Client: What surface does the binder cover on this target, a deaminase from Bacteroidaceae?

Consultant: An acidic stretch of helix and loop, the edge of a strand, and a hydrophobic loop beside it. All structures and binding effects here come from computational prediction, not laboratory measurement.

Client: The target sequence is MARVQVFAVLSLDGCLSEKKGDACWALRPESYDIGKLFDVADYELTPVYPTSRLAENKSESLFLIEATHDTTDYINGLMRLQLIDEIILYTVPFIAGTGCHLFKANLPTSNWNLVEKKEYNGGILRTIYRKKNIQE

The starting minibinder is MSPEEELARLRAIYEWFRAFVKPFEELYLKGLVSKAEAEKEADRFLKIQHILKAQIRRASAKVEQ

Predicted structure:
């Protein structure tokens, strides 16, 4: 069964980085092990890939999607369908105050296990959460 | 070409591919591409990713030797 990972770089207040300006805190892909996330994944998932095909995929393939302004609606749709298996968060030590939030309103309640954490220079923390089985 | 140079070049090609796909994704999100067209192109994008990912994985393994 296909597995889906979302990775996101979030401010302390849960906002995605803007592309330019003072609100741009994008992390370089050659740093913070981000390139390794892409190397390990079999496919990068994009919003044009139908969620029904993803739900029906019986392979052992690993799909990775980066959370951005352009993907957040698609990702929230995946969350409502309970199709996300792991969430990888890079928290940067910045408060945006306003901006695009990864987690939108009215998501179903769900439980997640912290399975990994790693600190990087500059106050950046990576956490990996795995979806908890509903019956557990 | 060294294993490190090969890996860097392949990653640059992958980043170029990601940038190439972005305009198509934008058209789809604006409703300017039909669902059937989007599904067809999504399949093509996955095939290209599969080829690039296989090469990147091979090059990455050589760097770690």
């Amino acid at each position: 069964m296909a597995r889906v990972q979302v990775f996101a770089v979030l401010s302390l207040d849960g906002c995605l980085s803007e592309k330019k300006g003072d609100a741009c805190w994008a992390l370089r892909p050659e740093s913070y092990d981000i390139g390794k996330l892409f190397d390990v994944a079999d496919y990068e998932l994009t919003p044009v890939y139908p969620t029904s095909r993803l739900a029906e995929n019986k392979s052992e393939s690993l799909f990775l999607i980066e959370a951005t302004h352009d993907t957040t609606d698609y990702i929230n749709g995946l969350m409502r369908l309970q199709l996300i298996d792991e969430i990888i968060l890079y928290t940067v030590p910045f408060i945006a105050g306003t901006g695009c939030h990864l987690f939108k309103a009215n998501l179903p309640t769900s439980n997640w296990n912290l399975v990994e954490k790693k600190e990087y220079n500059g106050g950046i923390l990576r956490t990996i959460y795995r979806k908890k089985n509903i019956q557990e | 070409m060294s294993p490190e140079e090969e890996l860097a070049r392949l990653r640059a090609i992958y980043e170029w591919f990601r940038a190439f796909v972005k305009p198509f994704e934008e058209l789809y999100l604006k409703g300017l591409v039909s669902k059937a067209e989007a599904e067809k192109e999504a399949d093509r994008f996955l095939k290209i990713q599969h080829i690039l990912k296989a090469q990147i994985r091979r090059a990455s393994a050589k760097v770690e030797q």

How do they meet?

Consultant: Through two binder helices. On the first, R11, Y14 and R18 engage the target's acidic D39, E44 and E66, while F24 and Y28 rest on target V48. On the second, L46 and Q49 lie against target Y43, and K53 and R57 hydrogen-bond to target backbone. This design is our baseline until a variant improves on it.

Client: True or false: M1->P/E25->M would boost the binder's affinity.

Consultant: True, predicted affinity rises sharply, and both changes enter the baseline. Position 1 makes no steady contact either way. Binder E25 hydrogen-bonds to target T46 and touches V48; methionine gives up that bond but lies across target P47, V48 and D70. A nonpolar chain plausibly suits this hydrophobic loop and its neighboring acid better, though the changes are not separated.

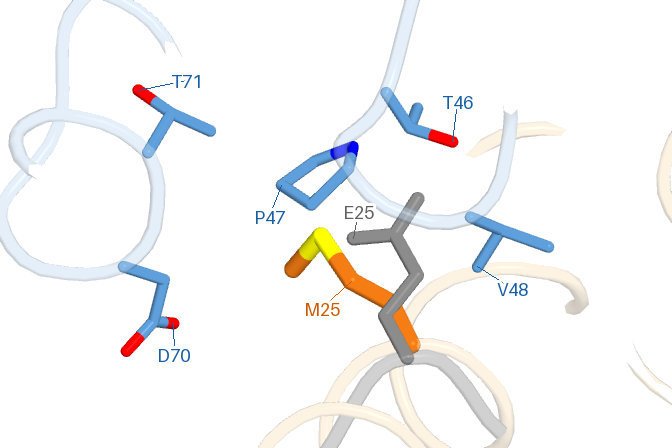
E25->M near target T46, P47, V48 and D70, with the old side chain gray, the new one orange and target residues blue. In every panel, a dashed line is a polar contact in that particular model; some don't hold up in repeat predictions, and the text doesn't count them.

Client: Verdict on K53->L/S60->N?

Consultant: Detrimental, by prediction. On the second helix, leucine keeps contact with target A41 and adds Y43, but cannot make lysine's hydrogen bond to the target's F38 backbone. Binder N60 rests on target D39, which serine only grazes. The lost bond may outweigh the added packing.

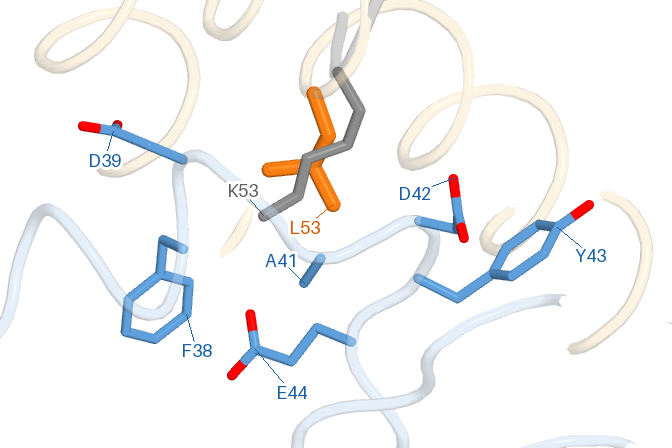
K53->L beside target F38, A41 and Y43.

Client: Is L29->K/E39->Q a gain or a loss?

Consultant: Seemingly a large loss, as no reliable complex is predicted. In the baseline, binder L29 covers target P47 and D70, and binder E39 sits against target P50. Either contact could matter.

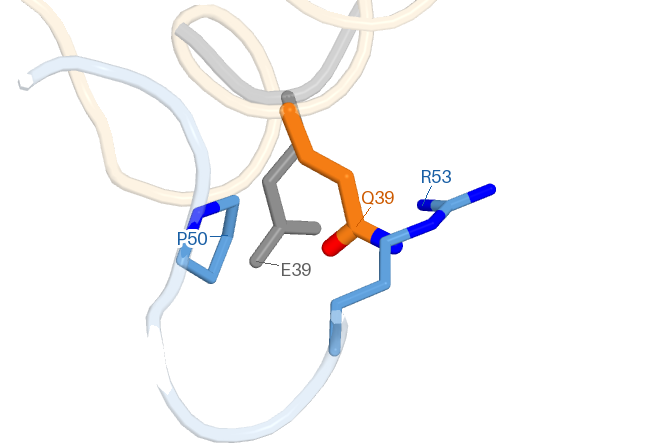
E39->Q near target P50 and R53.

Client: True or false: K47->V/Q49->E would strengthen binding.

Consultant: False; predicted affinity falls steeply, and the binder's placement becomes uncertain. Binder K47 has no steady partner, but Q49 lies against target Y43 and E44 and hydrogen-bonds to the E44 backbone. An acid beside that acid is the likelier problem.

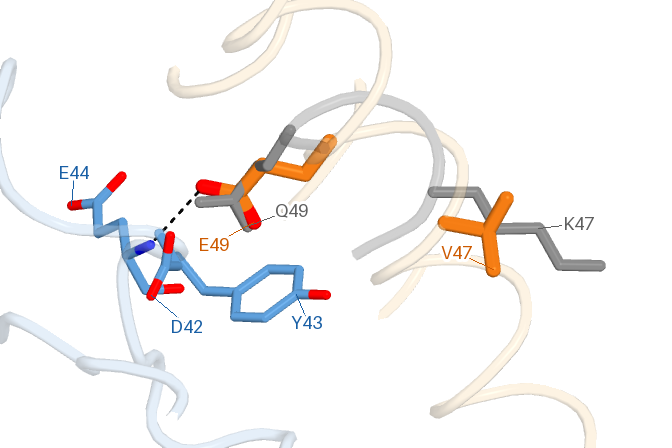
Q49->E and K47->V, with target D42, Y43 and E44.

Client: Your verdict on L29->M/L46->K?

Consultant: Strongly detrimental in the prediction, with no dependable binding mode. Binder L29 normally contacts target P47 and D70, while L46 nestles against target Y43 and Y49. Burying a charge among those rings is probably costly, although the change at 29 may contribute.

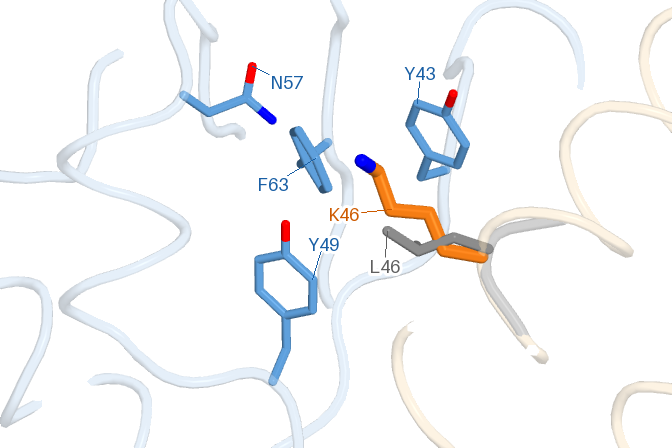
L46->K among target Y43, Y49 and F63.

Client: Does Q49->N/E64->D gain or lose?

Consultant: It is predicted to lose heavily, leaving no trustworthy arrangement. Binder E64 only brushes target K36, so suspicion falls on position 49. Asparagine keeps the amide but is one carbon shorter, perhaps too short to reach the target's E44 backbone.

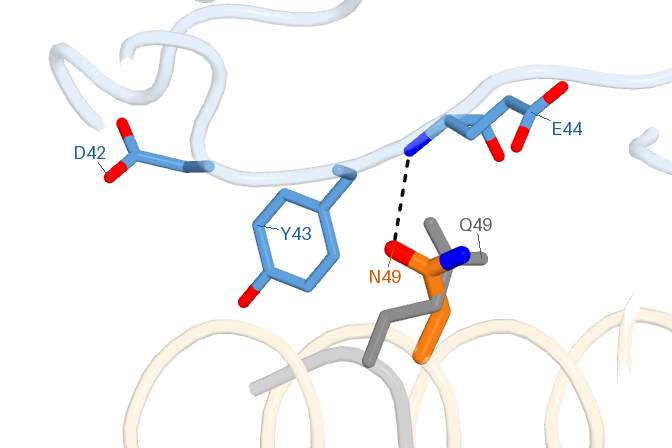
Q49->N beside target Y43 and E44.

Client: True or false: R57->K would raise affinity.

Consultant: True, predicted affinity goes up, and K57 joins the baseline. Late in the second helix, lysine keeps arginine's salt bridge to target D42, packs against that residue, and moves the backbone hydrogen bond from target A41 to V40. Its smaller charged tip may fit this loop more comfortably.

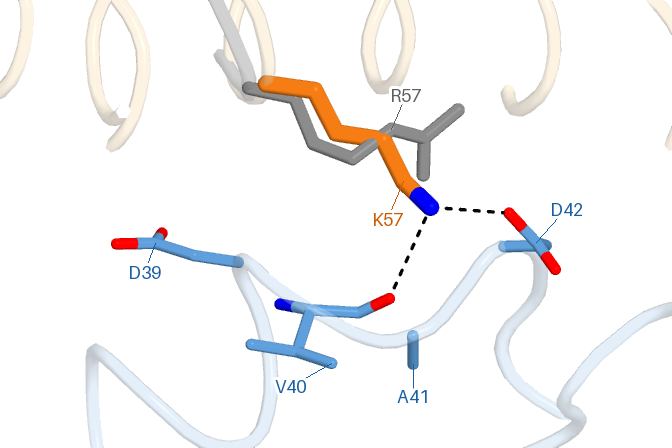
R57->K near target V40, A41 and D42.

Client: Verdict on K22->Y/L46->M?

Consultant: Neutral, as modelled, so neither is kept. Binder K22 hardly reaches target D70, whereas tyrosine hydrogen-bonds to target E44. Methionine retains target Y43 and Y49 and adds F63. Meanwhile binder K53 loses a bond to the target's A41 backbone, so gains and losses may cancel.

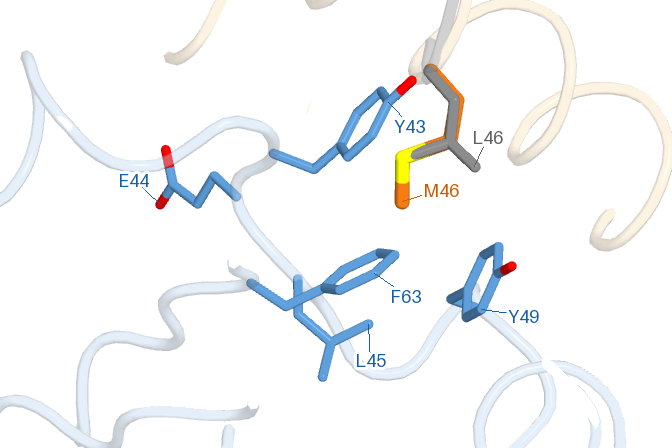
L46->M among target Y43, Y49 and F63.

Client: Is F24->V a gain or a loss?

Consultant: A large predicted loss. The phenylalanine on the first helix presses against target V48, which valine scarcely reaches. Being hydrophobic is apparently not enough here; the side chain also needs bulk.

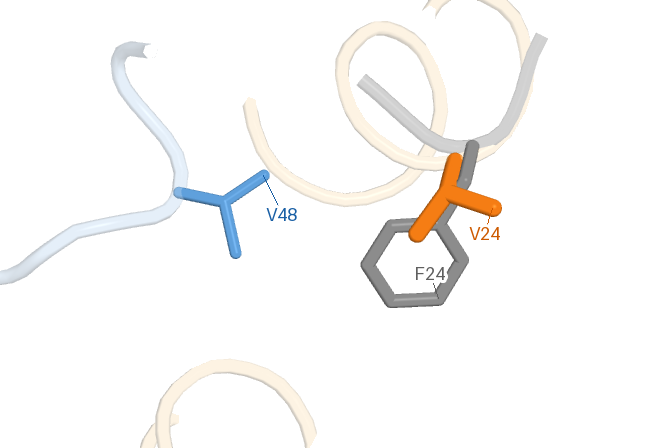
F24->V facing target V48.

Client: True or false: Q49->E/S60->I would improve binding.

Consultant: False; computed affinity drops sharply. Binder I60 gains contact with target D39. Glutamate at 49 keeps the backbone bond to target E44 but stops packing on that residue. Binder Y14 also loses its bond to target E44, and R18 its salt bridge to target E66, suggesting that the new charge unsettles this polar network.

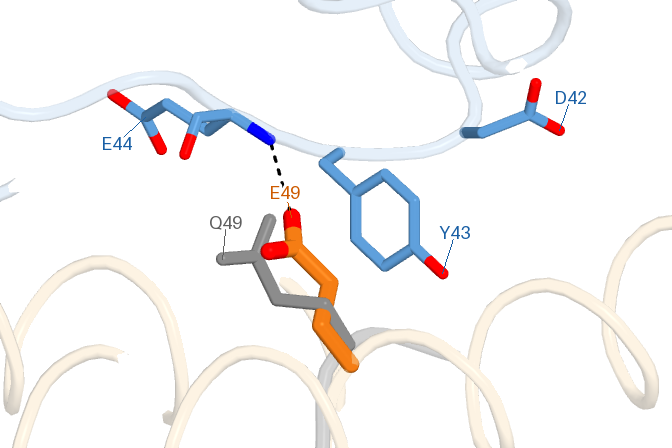
Q49->E next to target Y43 and E44.

Client: And the verdict on E26->R/S60->I?

Consultant: Neutral in the prediction, so the baseline stands. Arginine turns a like-charge encounter with target D70 into a salt bridge, and isoleucine again meets target D39. However, binder R11, K53 and I56 lose packing on target G35, A41 and D39 respectively, which may offset those gains.

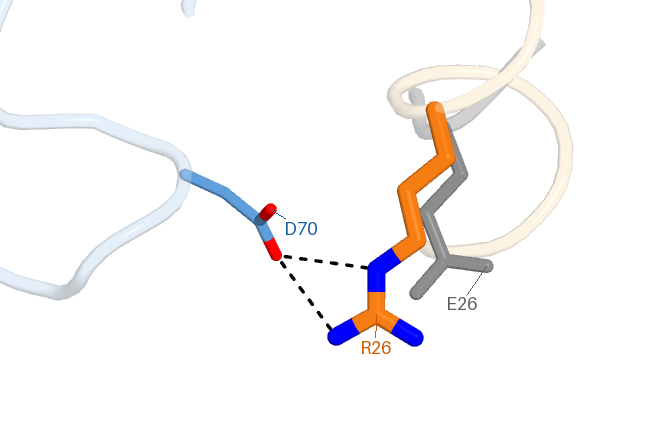
E26->R facing target D70.

Client: Gain or loss for Y14->I/I56->K?

Consultant: Seemingly a heavy loss in predicted binding. Isoleucine has no hydroxyl to bond with target E44, and lysine, despite its favorable charge, only skims target D39, where I56 sits snugly. Binder R18 also loses its bridge to target E66, and F24 leaves target V48, so the disturbance extends along the first helix.

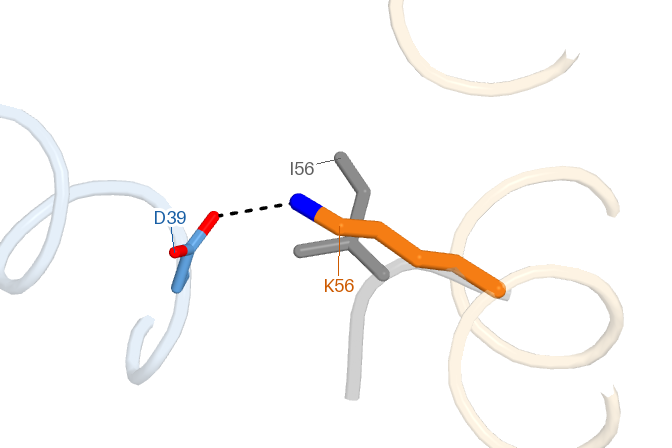
I56->K near target D39.

Client: True or false: L46->F/Q49->L would tighten binding.

Consultant: False; predicted affinity plunges, and no convincing complex forms. Leucine at 49 cannot make glutamine's hydrogen bond to target E44, and a rigid ring at 46 may crowd target Y43 and Y49. Either could be responsible.

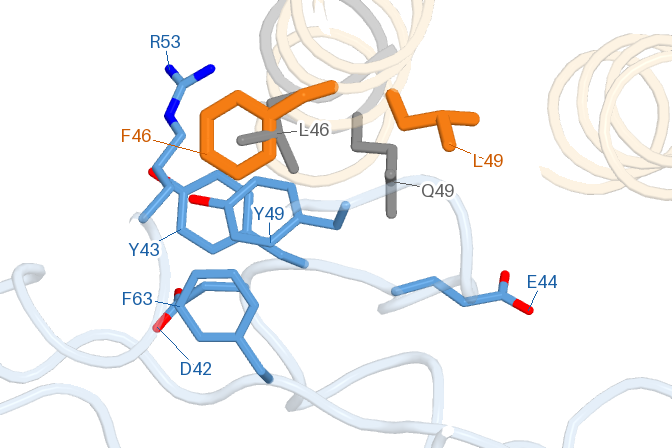
L46->F and Q49->L near target Y43, E44 and Y49.

Client: Verdict on Y14->E/K53->R?

Consultant: Severely detrimental, by prediction, with the docking unresolved. An acid replaces the tyrosine bonded to target E44, inviting repulsion. Arginine preserves the charge at binder position 53 but may not reproduce lysine's bonds to the backbone of target F38 and A41.

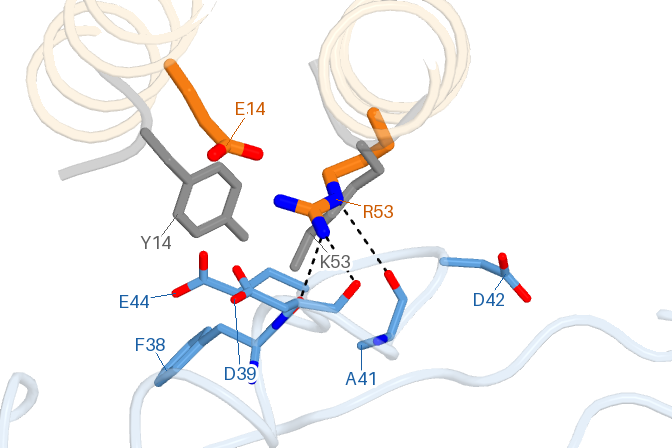
K53->R and Y14->E, with target F38, A41 and E44.

Client: Is Q49->E alone a gain or a loss?

Consultant: A large predicted loss, showing that this change needs no partner to do harm. The bond to the target's E44 backbone survives, but the binder shifts. Its Y14 lets go of target E44, and its R18 of target F38 and E66; new bonds from binder K22 and E26 do not compensate. Repulsion from target E44 is a reasonable explanation.

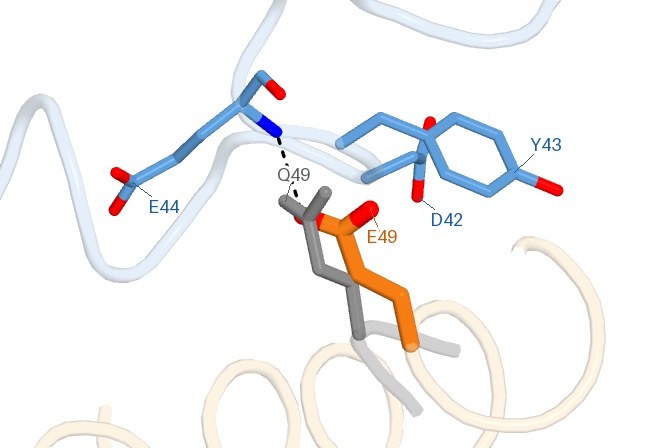
Q49->E with target D42, Y43 and E44.

Client: True or false: M25->R/I56->V would increase affinity.

Consultant: False; modelled affinity falls greatly, with no credible placement. Arginine puts a charge where methionine covers target P47, V48 and D70, and valine shortens the side chain resting on target D39. Both plausibly weaken packing.

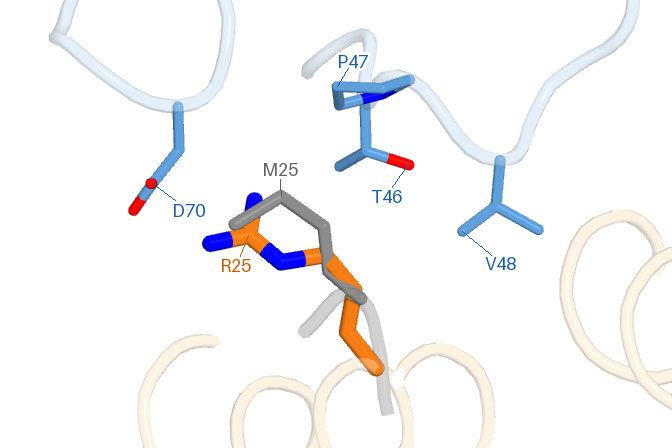
M25->R over target P47, V48 and D70.

Client: Verdict on L32->K/L46->M?

Consultant: Beneficial, as predicted, and both enter the baseline. Position 32, in the binder's connecting loop, has no steady target contact before or after. Methionine again adds target F63 to Y43 and Y49. Since it gives no net gain alongside K22->Y, the contacts do not settle which change helps.

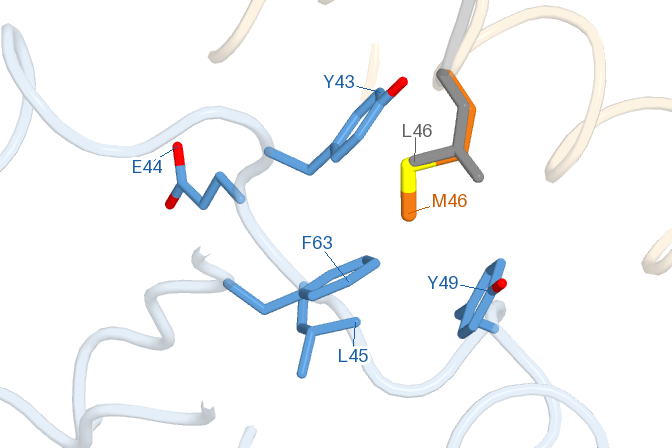
L46->M against target Y43, Y49 and F63.

Client: Does Y14->I/K22->W gain or lose?

Consultant: It loses, according to the prediction. Tryptophan removes a positive charge near target K19 and rests on target T46, but isoleucine forfeits the hydrogen bond to target E44. As in the earlier Y14->I variant, binder R18 loses its bridge to target E66, hinting that the tyrosine steadies it.

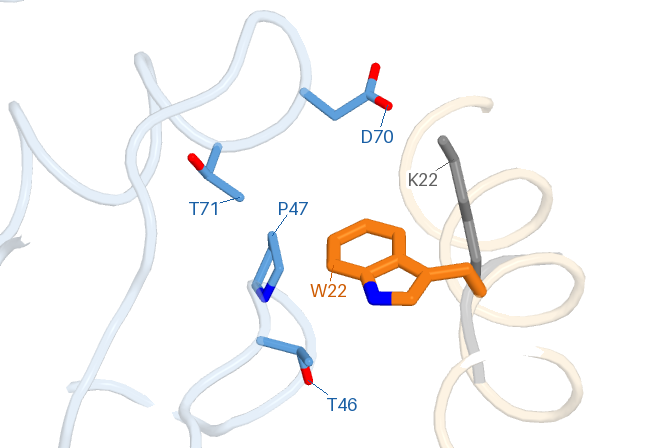
K22->W near target T46 and P47.

Client: True or false: K22->P/A38->V would boost affinity.

Consultant: False; predicted affinity drops steeply, and the complex is ill-defined. Binder K22 merely lies near target K19, and A38 only just meets target V48, so lost contacts explain little. Proline may distort the first helix, or branched valine may crowd the second.

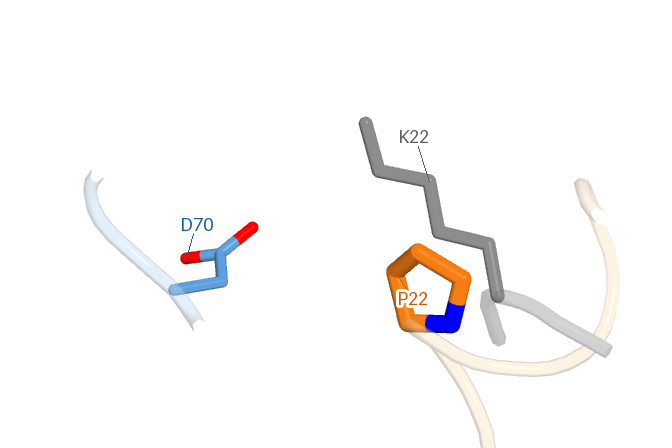
K22->P with target D70.

Client: Which design comes out best overall?

Consultant: The one carrying M1->P/E25->M/L32->K/L46->M/R57->K, predicted to bind far better than the start. Its sequence is PSPEEELARLRAIYEWFRAFVKPFMELYLKGKVSKAEAEKEADRFMKIQHILKAQIKRASAKVEQ

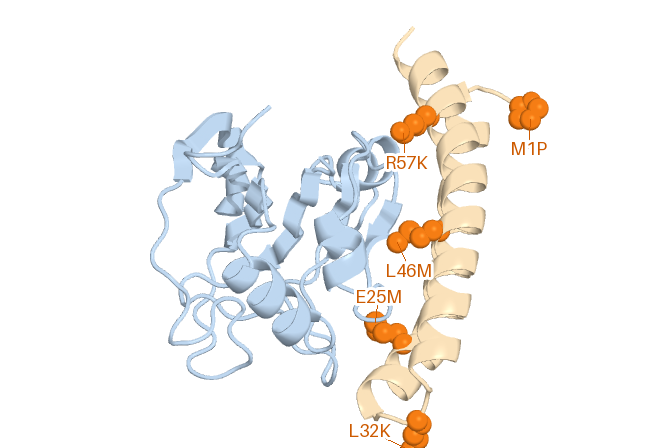
The whole final complex, with the target pale blue, the binder pale orange and the side chains that differ from the start as orange spheres.

Client: What does this target want from a binder?

Consultant: The predictions favor nonpolar cover over target P47 and V48, supplied by a bulky binder F24 with M25, Y28 and L29. Against target Y43 and Y49, they favor leucine or methionine at binder position 46.

Around target E44, they favor the binder's neutral Q49, hydrogen-bonding Y14 and positive R18, which also reaches target E66. Along target F38 to D42, they favor binder lysines at 53 and 57, with R11 and I56 meeting target D39.

They disfavor shrinking binder F24 or making Q49 acidic. Less certainly, because those changes come in pairs, they argue against replacing binder Y14 or K53, charging positions 25, 29 or 46, and putting proline within the first helix. An extra hydrogen bond or salt bridge is not enough by itself; the existing contacts need to survive alongside it.